Mutating a nanobody against ribosomal protein S20

The target was ribosomal protein S20 from a marine sediment metagenome, possibly a single domain of it: MARRRRTIFFPPKSPRLARAISITSPEQFRKSISRVRKLKGISSTTKKRALVLAKNRAAAQLKRKTLSTGERRQFTAITKIKIPKL

The starting binder was a nanobody, numbered here sequentially along its chain: DVQLQASGGGSVQAGGSLRLSCVASQNIVRNMFMGWYRQVPGSQRERVALIFGDSTRYAGSVEGRFTISRDNAKNSIYLQMNNLKPEDSAVYYCRAESVYDYWGQGTQVTVSS

Here is the predicted structure of the unmutated complex.
Amino acid sequence: MARRRRTIFFPPKSPRLARAISITSPEQFRKSISRVRKLKGISSTTKKRALVLAKNRAAAQLKRKTLSTGERRQFTAITKIKIPKL
Amino acid sequence: DVQLQASGGGSVQAGGSLRLSCVASQNIVRNMFMGWYRQVPGSQRERVALIFGDSTRYAGSVEGRFTISRDNAKNSIYLQMNNLKPEDSAVYYCRAESVYDYWGQGTQVTVSS
Repeated sequence: MARRRRTIFFPPKSPRLARAISITSPEQFRKSISRVRKLKGISSTTKKRALVLAKNRAAAQLKRKTLSTGERRQFTAITKIKIPKL
Repeated sequence: DVQLQASGGGSVQAGGSLRLSCVASQNIVRNMFMGWYRQVPGSQRERVALIFGDSTRYAGSVEGRFTISRDNAKNSIYLQMNNLKPEDSAVYYCRAESVYDYWGQGTQVTVSS
């Protein structure tokens, strides 16, 4: 994929966002949205990109061959959570 | 940025035990999928153990012999490796993923017959 570099999402990594965002359950992801909204000094664009990345990683878990039924249900639920205005 | 440091590898006789440690430089271990992977030269990295929320998963080849655990206060995960076999010889890597994907440096495990 010679052109992946130009289509690669380049968000700055932020320890504050890494600490605030969890995809361990749908409940934790909803709490993550609340925590991220309250962070100061981070643009709305950066916040949105981080939450979208987290949803994409939850969606990627659905492709694992060893995923349990409960895990599949939880990740599917995360992918359906809408990210509000930040 | 977040860094992961894996340690505890070494050489051991078959039947022996080793404990691997992975320390995160930030307070993130609770919020991420944490896991151990291993790789032998010429092969792809394979997942050995995963810890995520209250769940653990193991590769079939290590189940019953390896135990992954988490200490959120120390921002660390561990891999207790018992009844080691020569086929467990590999470089072991820790991984943390959620919004971002982080890999530690490898630590060599060598199991002699």

All structures and binding effects were computed, and none was measured.

In the first step, S98→R was predicted to make the binder far worse at holding the target. The backbone of S98, in CDR3, had formed a hydrogen bond with target R57, but the mutant could not be placed on the target with confidence. A long, positive side chain may have been too bulky here, or repelled by that arginine.

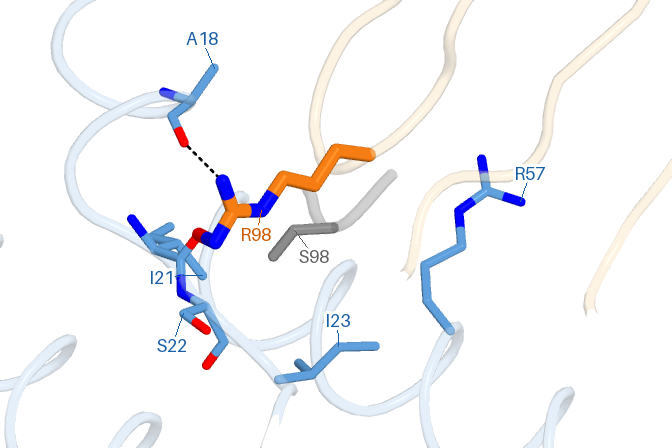
S98→R near target I21, I23 and R57, with the old side chain gray, the new one orange and target residues blue. Each close-up shows one of several predicted models, with close polar atoms joined by dashes; only those that persist from model to model count as bonds in the text.

The M32→F variant was assessed next, and its predicted binding was stronger than the parent's. In CDR1, methionine had only grazed A18 in a target helix, whereas phenylalanine packed against it. The rigid ring probably covered this small nonpolar side chain better. This variant became the parent.

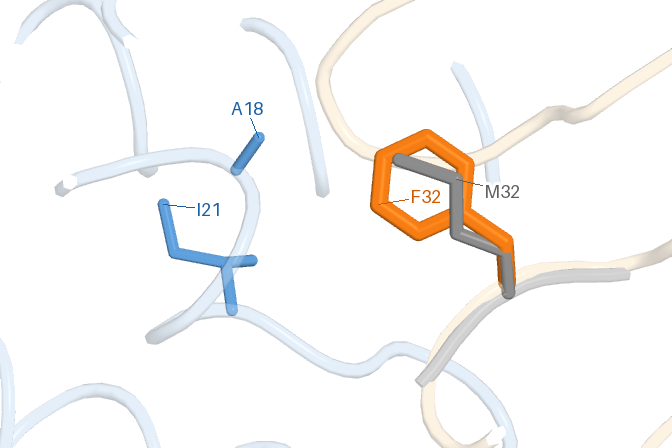
M32→F beside target A18 and I21.

After N31→G + F32→K + V99→L, the modelled interface was much less stable. G31 bonded through its backbone to target S22 but lacked asparagine's packing there, and K32 traded packing on target A18 for a hydrogen bond to the R19 backbone. In CDR3, valine had sat against target I21, A50 and A54; leucine left A54 and reached L17, A18 and L53. Binder I28 also lost its packing on target A18 and R19. No single mutation could be blamed.

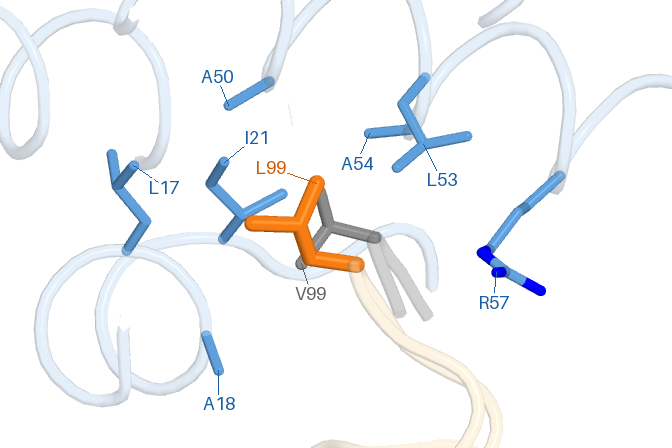
V99→L among target L17, A18, I21, A50, L53 and A54.

With R57→V, the binder was expected to bind about as tightly as the parent, which was retained. The binder's R57, in CDR2, had formed a salt bridge with target E71 and a hydrogen bond to the T66 backbone. Valine kept neither, suggesting that these bonds brought little net gain, as is common where water competes for charged groups.

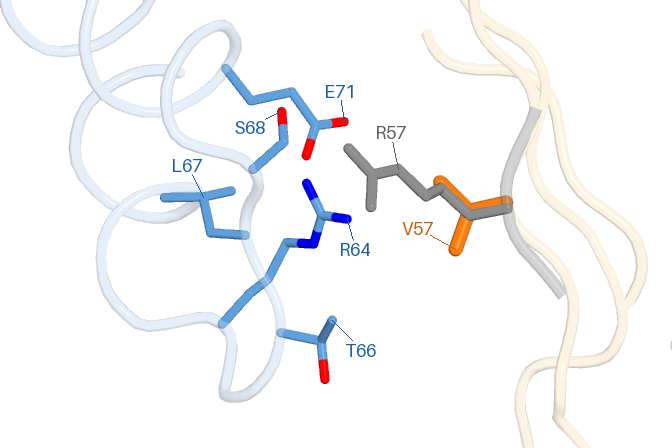
Binder R57→V near target R64, T66 and E71.

According to the prediction, R57→I left the binder no better or worse at holding the target. Isoleucine only brushed target T66, L67 and E71. The parent stayed, and its arginine again appeared dispensable.

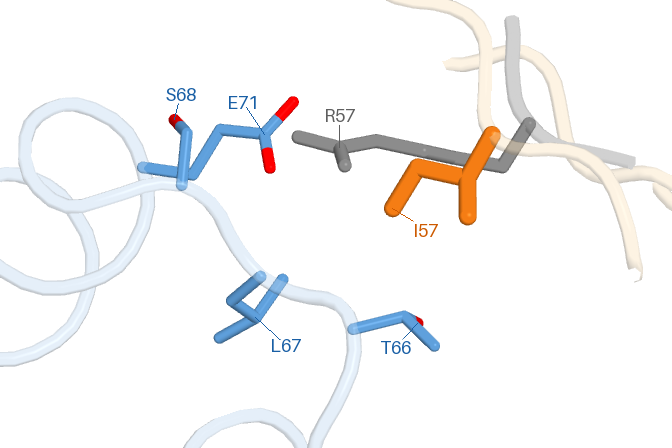
Binder R57→I near target T66, L67 and E71.

For I28→S + S98→A + V99→L, computed binding was far weaker than the parent's. No reliable arrangement of the complex emerged, so new contacts could not be read. Serine removed the hydrocarbon that had packed on target A18 and R19, and leucine reshaped a side chain seated against I21, A50 and A54, but the three mutations could not be separated.

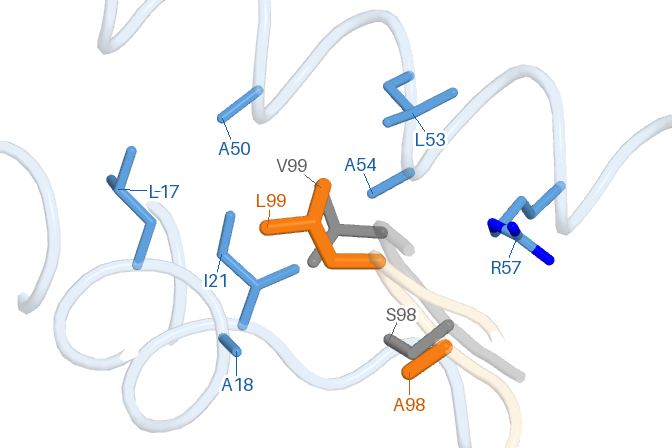
V99→L and S98→A near target I21, A50, A54 and R57.

The interface after F32→M + R57→N + V99→I was modelled as less stable. N57 hydrogen-bonded to target T66, and I99 added packing on target L17, A18 and L53. However, M32 scarcely reached target A18, and binder I28 lost its packing there. Undoing the earlier gain at position 32 may have contributed.

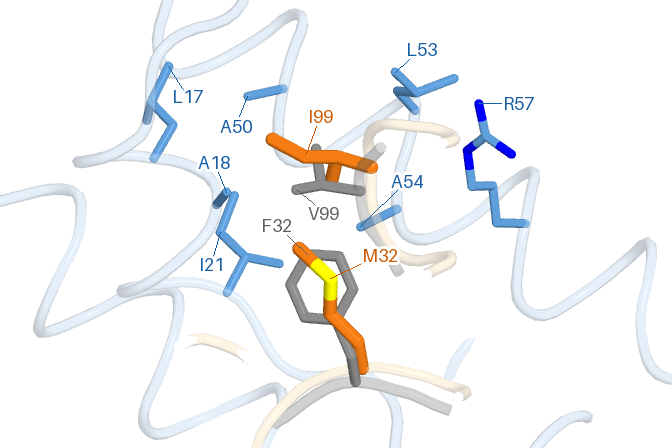
V99→I and F32→M near target L17, A18, I21 and L53.

With I28→F + Y100→W + D101→N, the binder was expected to bind less tightly. F28 preserved the packing on target A18 and R19. In CDR3, W100 spread onto target P11, P12 and L17, exchanging tyrosine's hydrogen bond to the S14 backbone for one to P11, while N101 gave up the salt bridge with target R57. Binder Q26, N31 and Y102 also lost contacts, so the larger rings came with disturbances elsewhere.

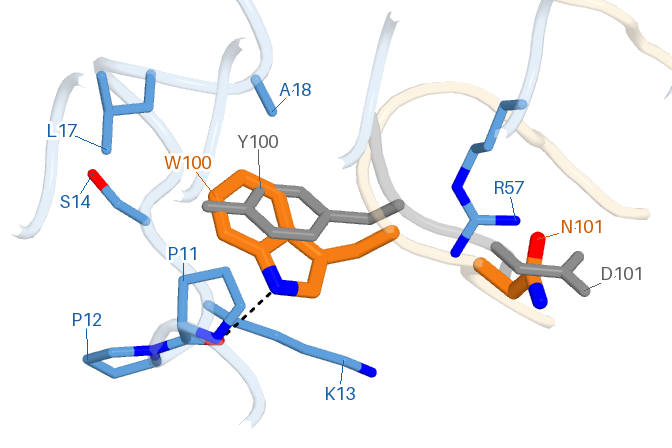
Y100→W and D101→N near target P11, K13, S14 and R57.

By prediction, Y100→N made the binder far worse at holding the target. Tyrosine had lain against target K13, S14 and A18 while hydrogen-bonding to the S14 backbone. With asparagine, the binder found no dependable placement, suggesting that a small polar group could not replace the ring.

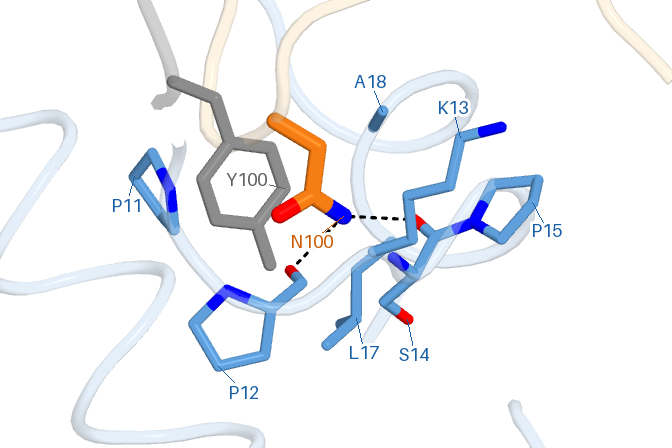
Y100→N beside target K13, S14 and A18.

The G53→K variant had weaker predicted binding than the parent. Glycine in CDR2 had hardly met target T24, whereas lysine packed on it and hydrogen-bonded to its backbone and to Q74. Yet binder N31 and Y100 lost their hydrogen bonds to the target backbone, and binder F52 shifted from target E71 to I23 and T24. Accommodating the side chain may have cost more than its contacts returned.

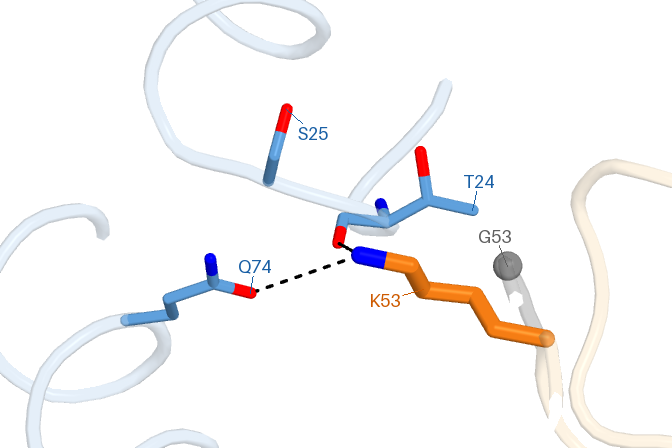
G53→K near target T24, S25 and Q74.

After Y100→S, the computed interface was much less stable. Serine lost tyrosine's contacts with target K13, S14 and A18 and merely skimmed R6. The binder shifted on the target, and its Q26, I28 and N31 lost contacts in CDR1. Together with the asparagine result, this implied that Y100 anchored the arrangement.

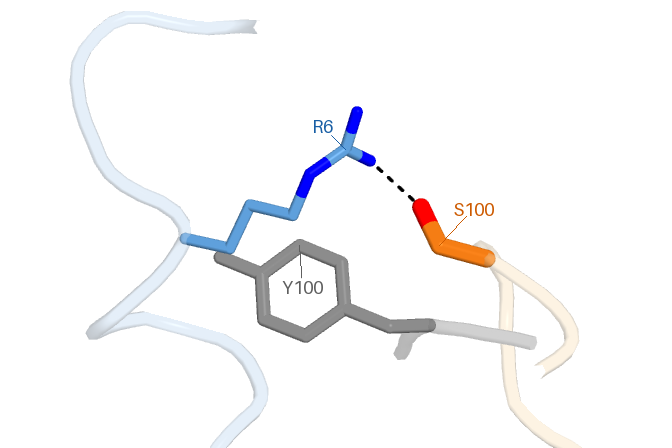
Y100→S near target R6, with the old binder laid onto the new pose.

With F33→Q + R57→Y + S98→A, the binder was expected to bind less tightly. In CDR1, F33 had packed on target I23, T24, Q61 and F75, but glutamine offered only a hydrogen bond to Q61. Y57 made no lasting contact, and A98 kept the backbone bond to target R57. Loss of nonpolar packing at position 33 was a plausible cause, though it was not isolated.

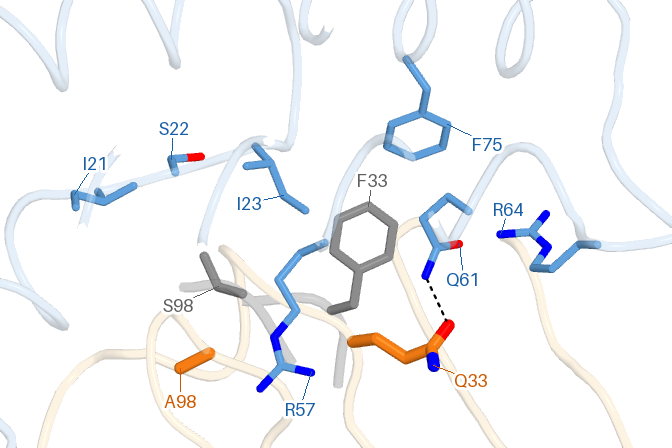
F33→Q and S98→A near target I23, R57, Q61 and F75.

The prediction for F52→Y was that it made the binder better at holding the target. This CDR2 phenylalanine had rested against target E71, and tyrosine hydrogen-bonded to it. The added hydroxyl presumably gave the carboxylate a partner without sacrificing the ring. This variant became the parent.

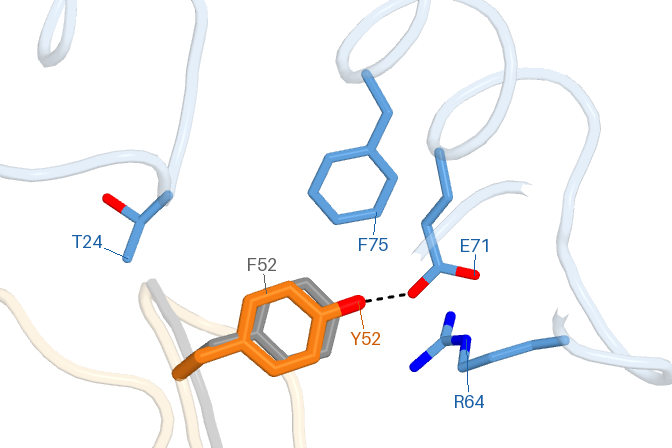
F52→Y near target T24, R64, E71 and F75.

For R57→N, computed binding was on par with that of the parent, which was kept. Arginine had paired with target E71 but also lay near the positive R64. Asparagine hydrogen-bonded to target T66 instead, and binder Y52 gained packing on T24. The lost attraction may have been offset by relief from repulsion.

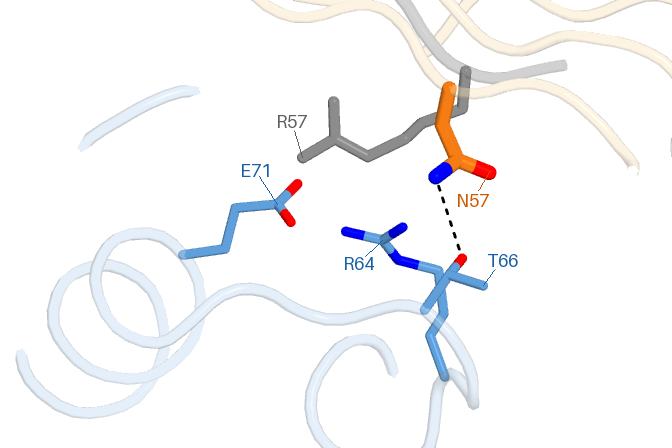
Binder R57→N near target R64, T66 and E71.

The interface after I28→L + G53→T + R57→M was predicted to be much less stable. L28 still packed on target A18 and R19, T53 packed on T24, and M57 gave up the E71 salt bridge. Binder R95 came near the like-charged target R57, and binder N31 lost its bond to the R19 backbone, as it had with lysine at position 53. These contacts did not clearly explain so large a decline.

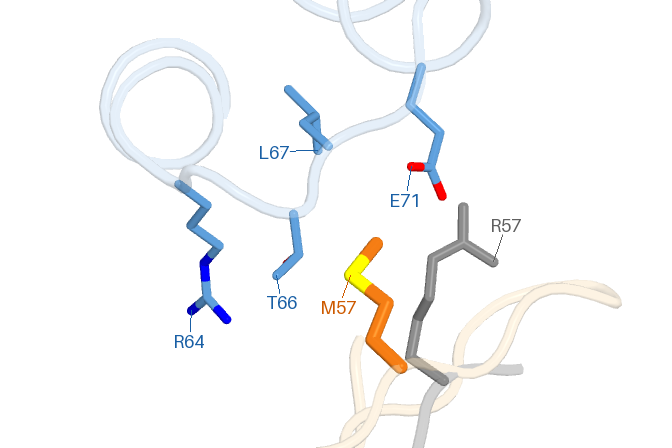
Binder R57→M near target R64, T66 and E71.

With F32→M alone, the binder was expected to bind less tightly. Methionine did pack on target A18 this time, but binder V99 lost target A54, and binder R95 approached target R57. The ring may therefore have helped to position its neighbors as well as to cover A18.

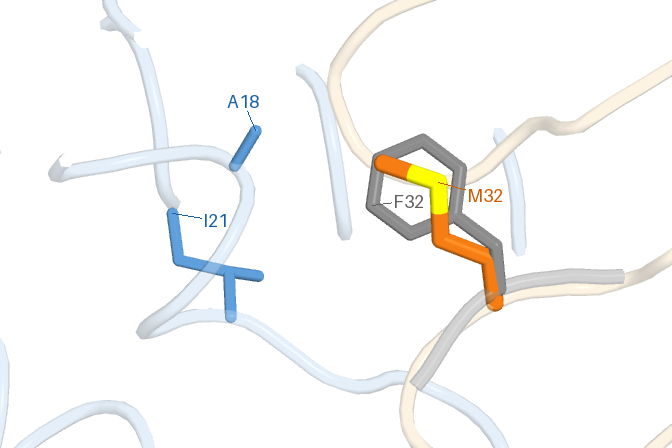
F32→M beside target A18 and I21.

According to the prediction, N27→E made the binder neither better nor worse at holding the target. Like asparagine, glutamate at this CDR1 position only grazed target R19, and no salt bridge formed despite the opposite charges. The parent was unchanged.

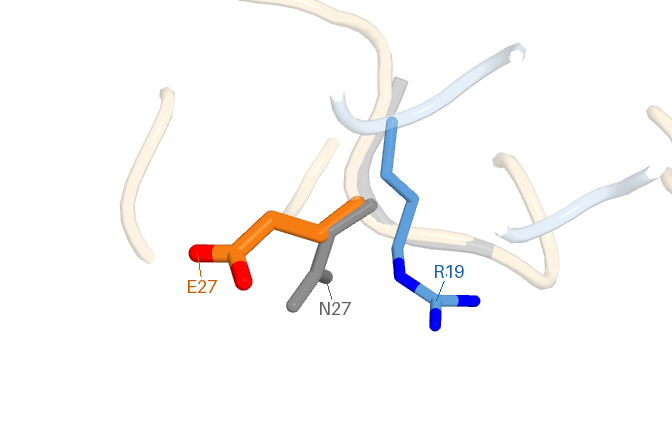
N27→E near target R19.

For F33→S + Y52→F + V99→F, predicted binding was far weaker than the parent's. S33 abandoned the packing on target I23, Q61 and F75. F52 packed on target I23, T24 and F75 but could not hydrogen-bond to E71, although binder S55 now did. F99 reached target L17 and A18 but lost the backbone bond to target R57. Each mutation removed something, and their shares remained unknown.

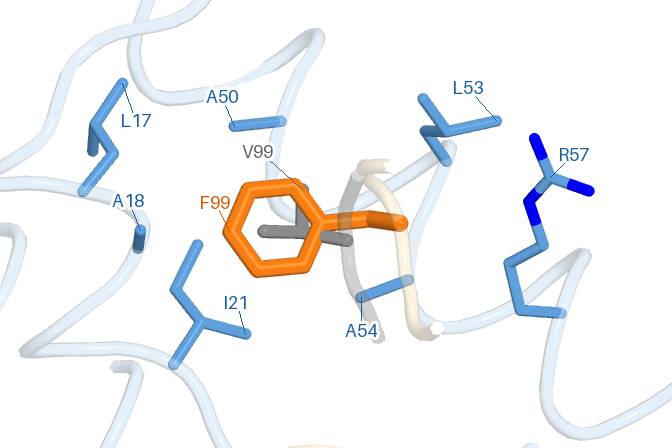
V99→F among target L17, A18, I21, A50, L53 and A54.

After F33→V + R57→N + S98→G, the modelled interface was much more stable. Valine kept the packing on target I23, Q61 and F75 with less bulk, and N57 hydrogen-bonded to the side chain and backbone of target T66. G98 lost the backbone bond to target R57, as did binder V99. In return, binder N31 packed on target I21 and formed a backbone-to-backbone hydrogen bond with I23, and binder L50 packed on target R64. Smaller side chains may have let the surfaces settle closer. R57→N alone had been neutral, but the gain could not be assigned to any one mutation. All three were kept.

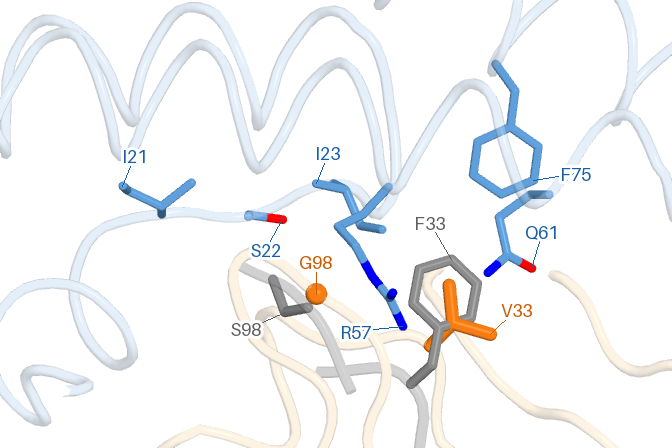
F33→V and S98→G near target I21, I23, R57, Q61 and F75.

The best design thus carried M32→F + F33→V + F52→Y + R57→N + S98→G, and its predicted binding was far stronger than that of the starting nanobody.

Its sequence was: DVQLQASGGGSVQAGGSLRLSCVASQNIVRNFVMGWYRQVPGSQRERVALIYGDSTNYAGSVEGRFTISRDNAKNSIYLQMNNLKPEDSAVYYCRAEGVYDYWGQGTQVTVSS

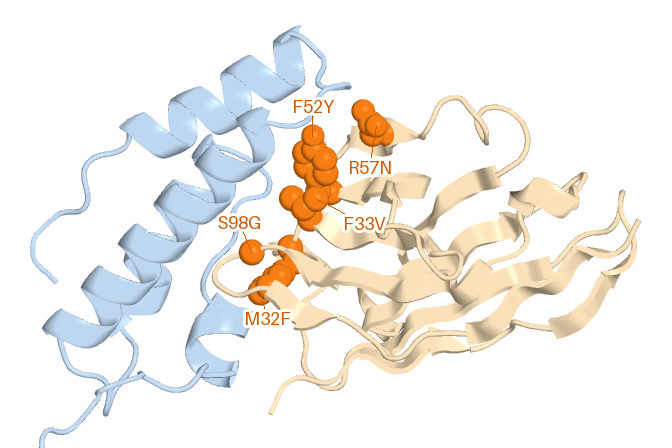
The whole final complex, with the target pale blue, the binder pale orange and side chains that differ from the start as orange spheres.

Overall, the predictions favored aromatic residues at three binder positions: Y100 against target K13, S14 and A18, F32 over A18, and Y52 with its hydroxyl toward E71. The best design also placed compact nonpolar side chains on the target's hydrophobic patches, with I28 on A18 and R19, V33 on I23 and F75, and V99 among I21, A50 and A54, while binder N31 bonded to the target backbone. Binder position 57 tolerated valine, isoleucine or asparagine, and position 27 tolerated glutamate.

The predictions disfavored small polar residues at binder position 100, arginine at 98 and lysine at 53; glycine occupied both of the latter sites in the best design. Polar residues at 33 and anything larger than valine at 99 also fared poorly, although they were tested only alongside other mutations.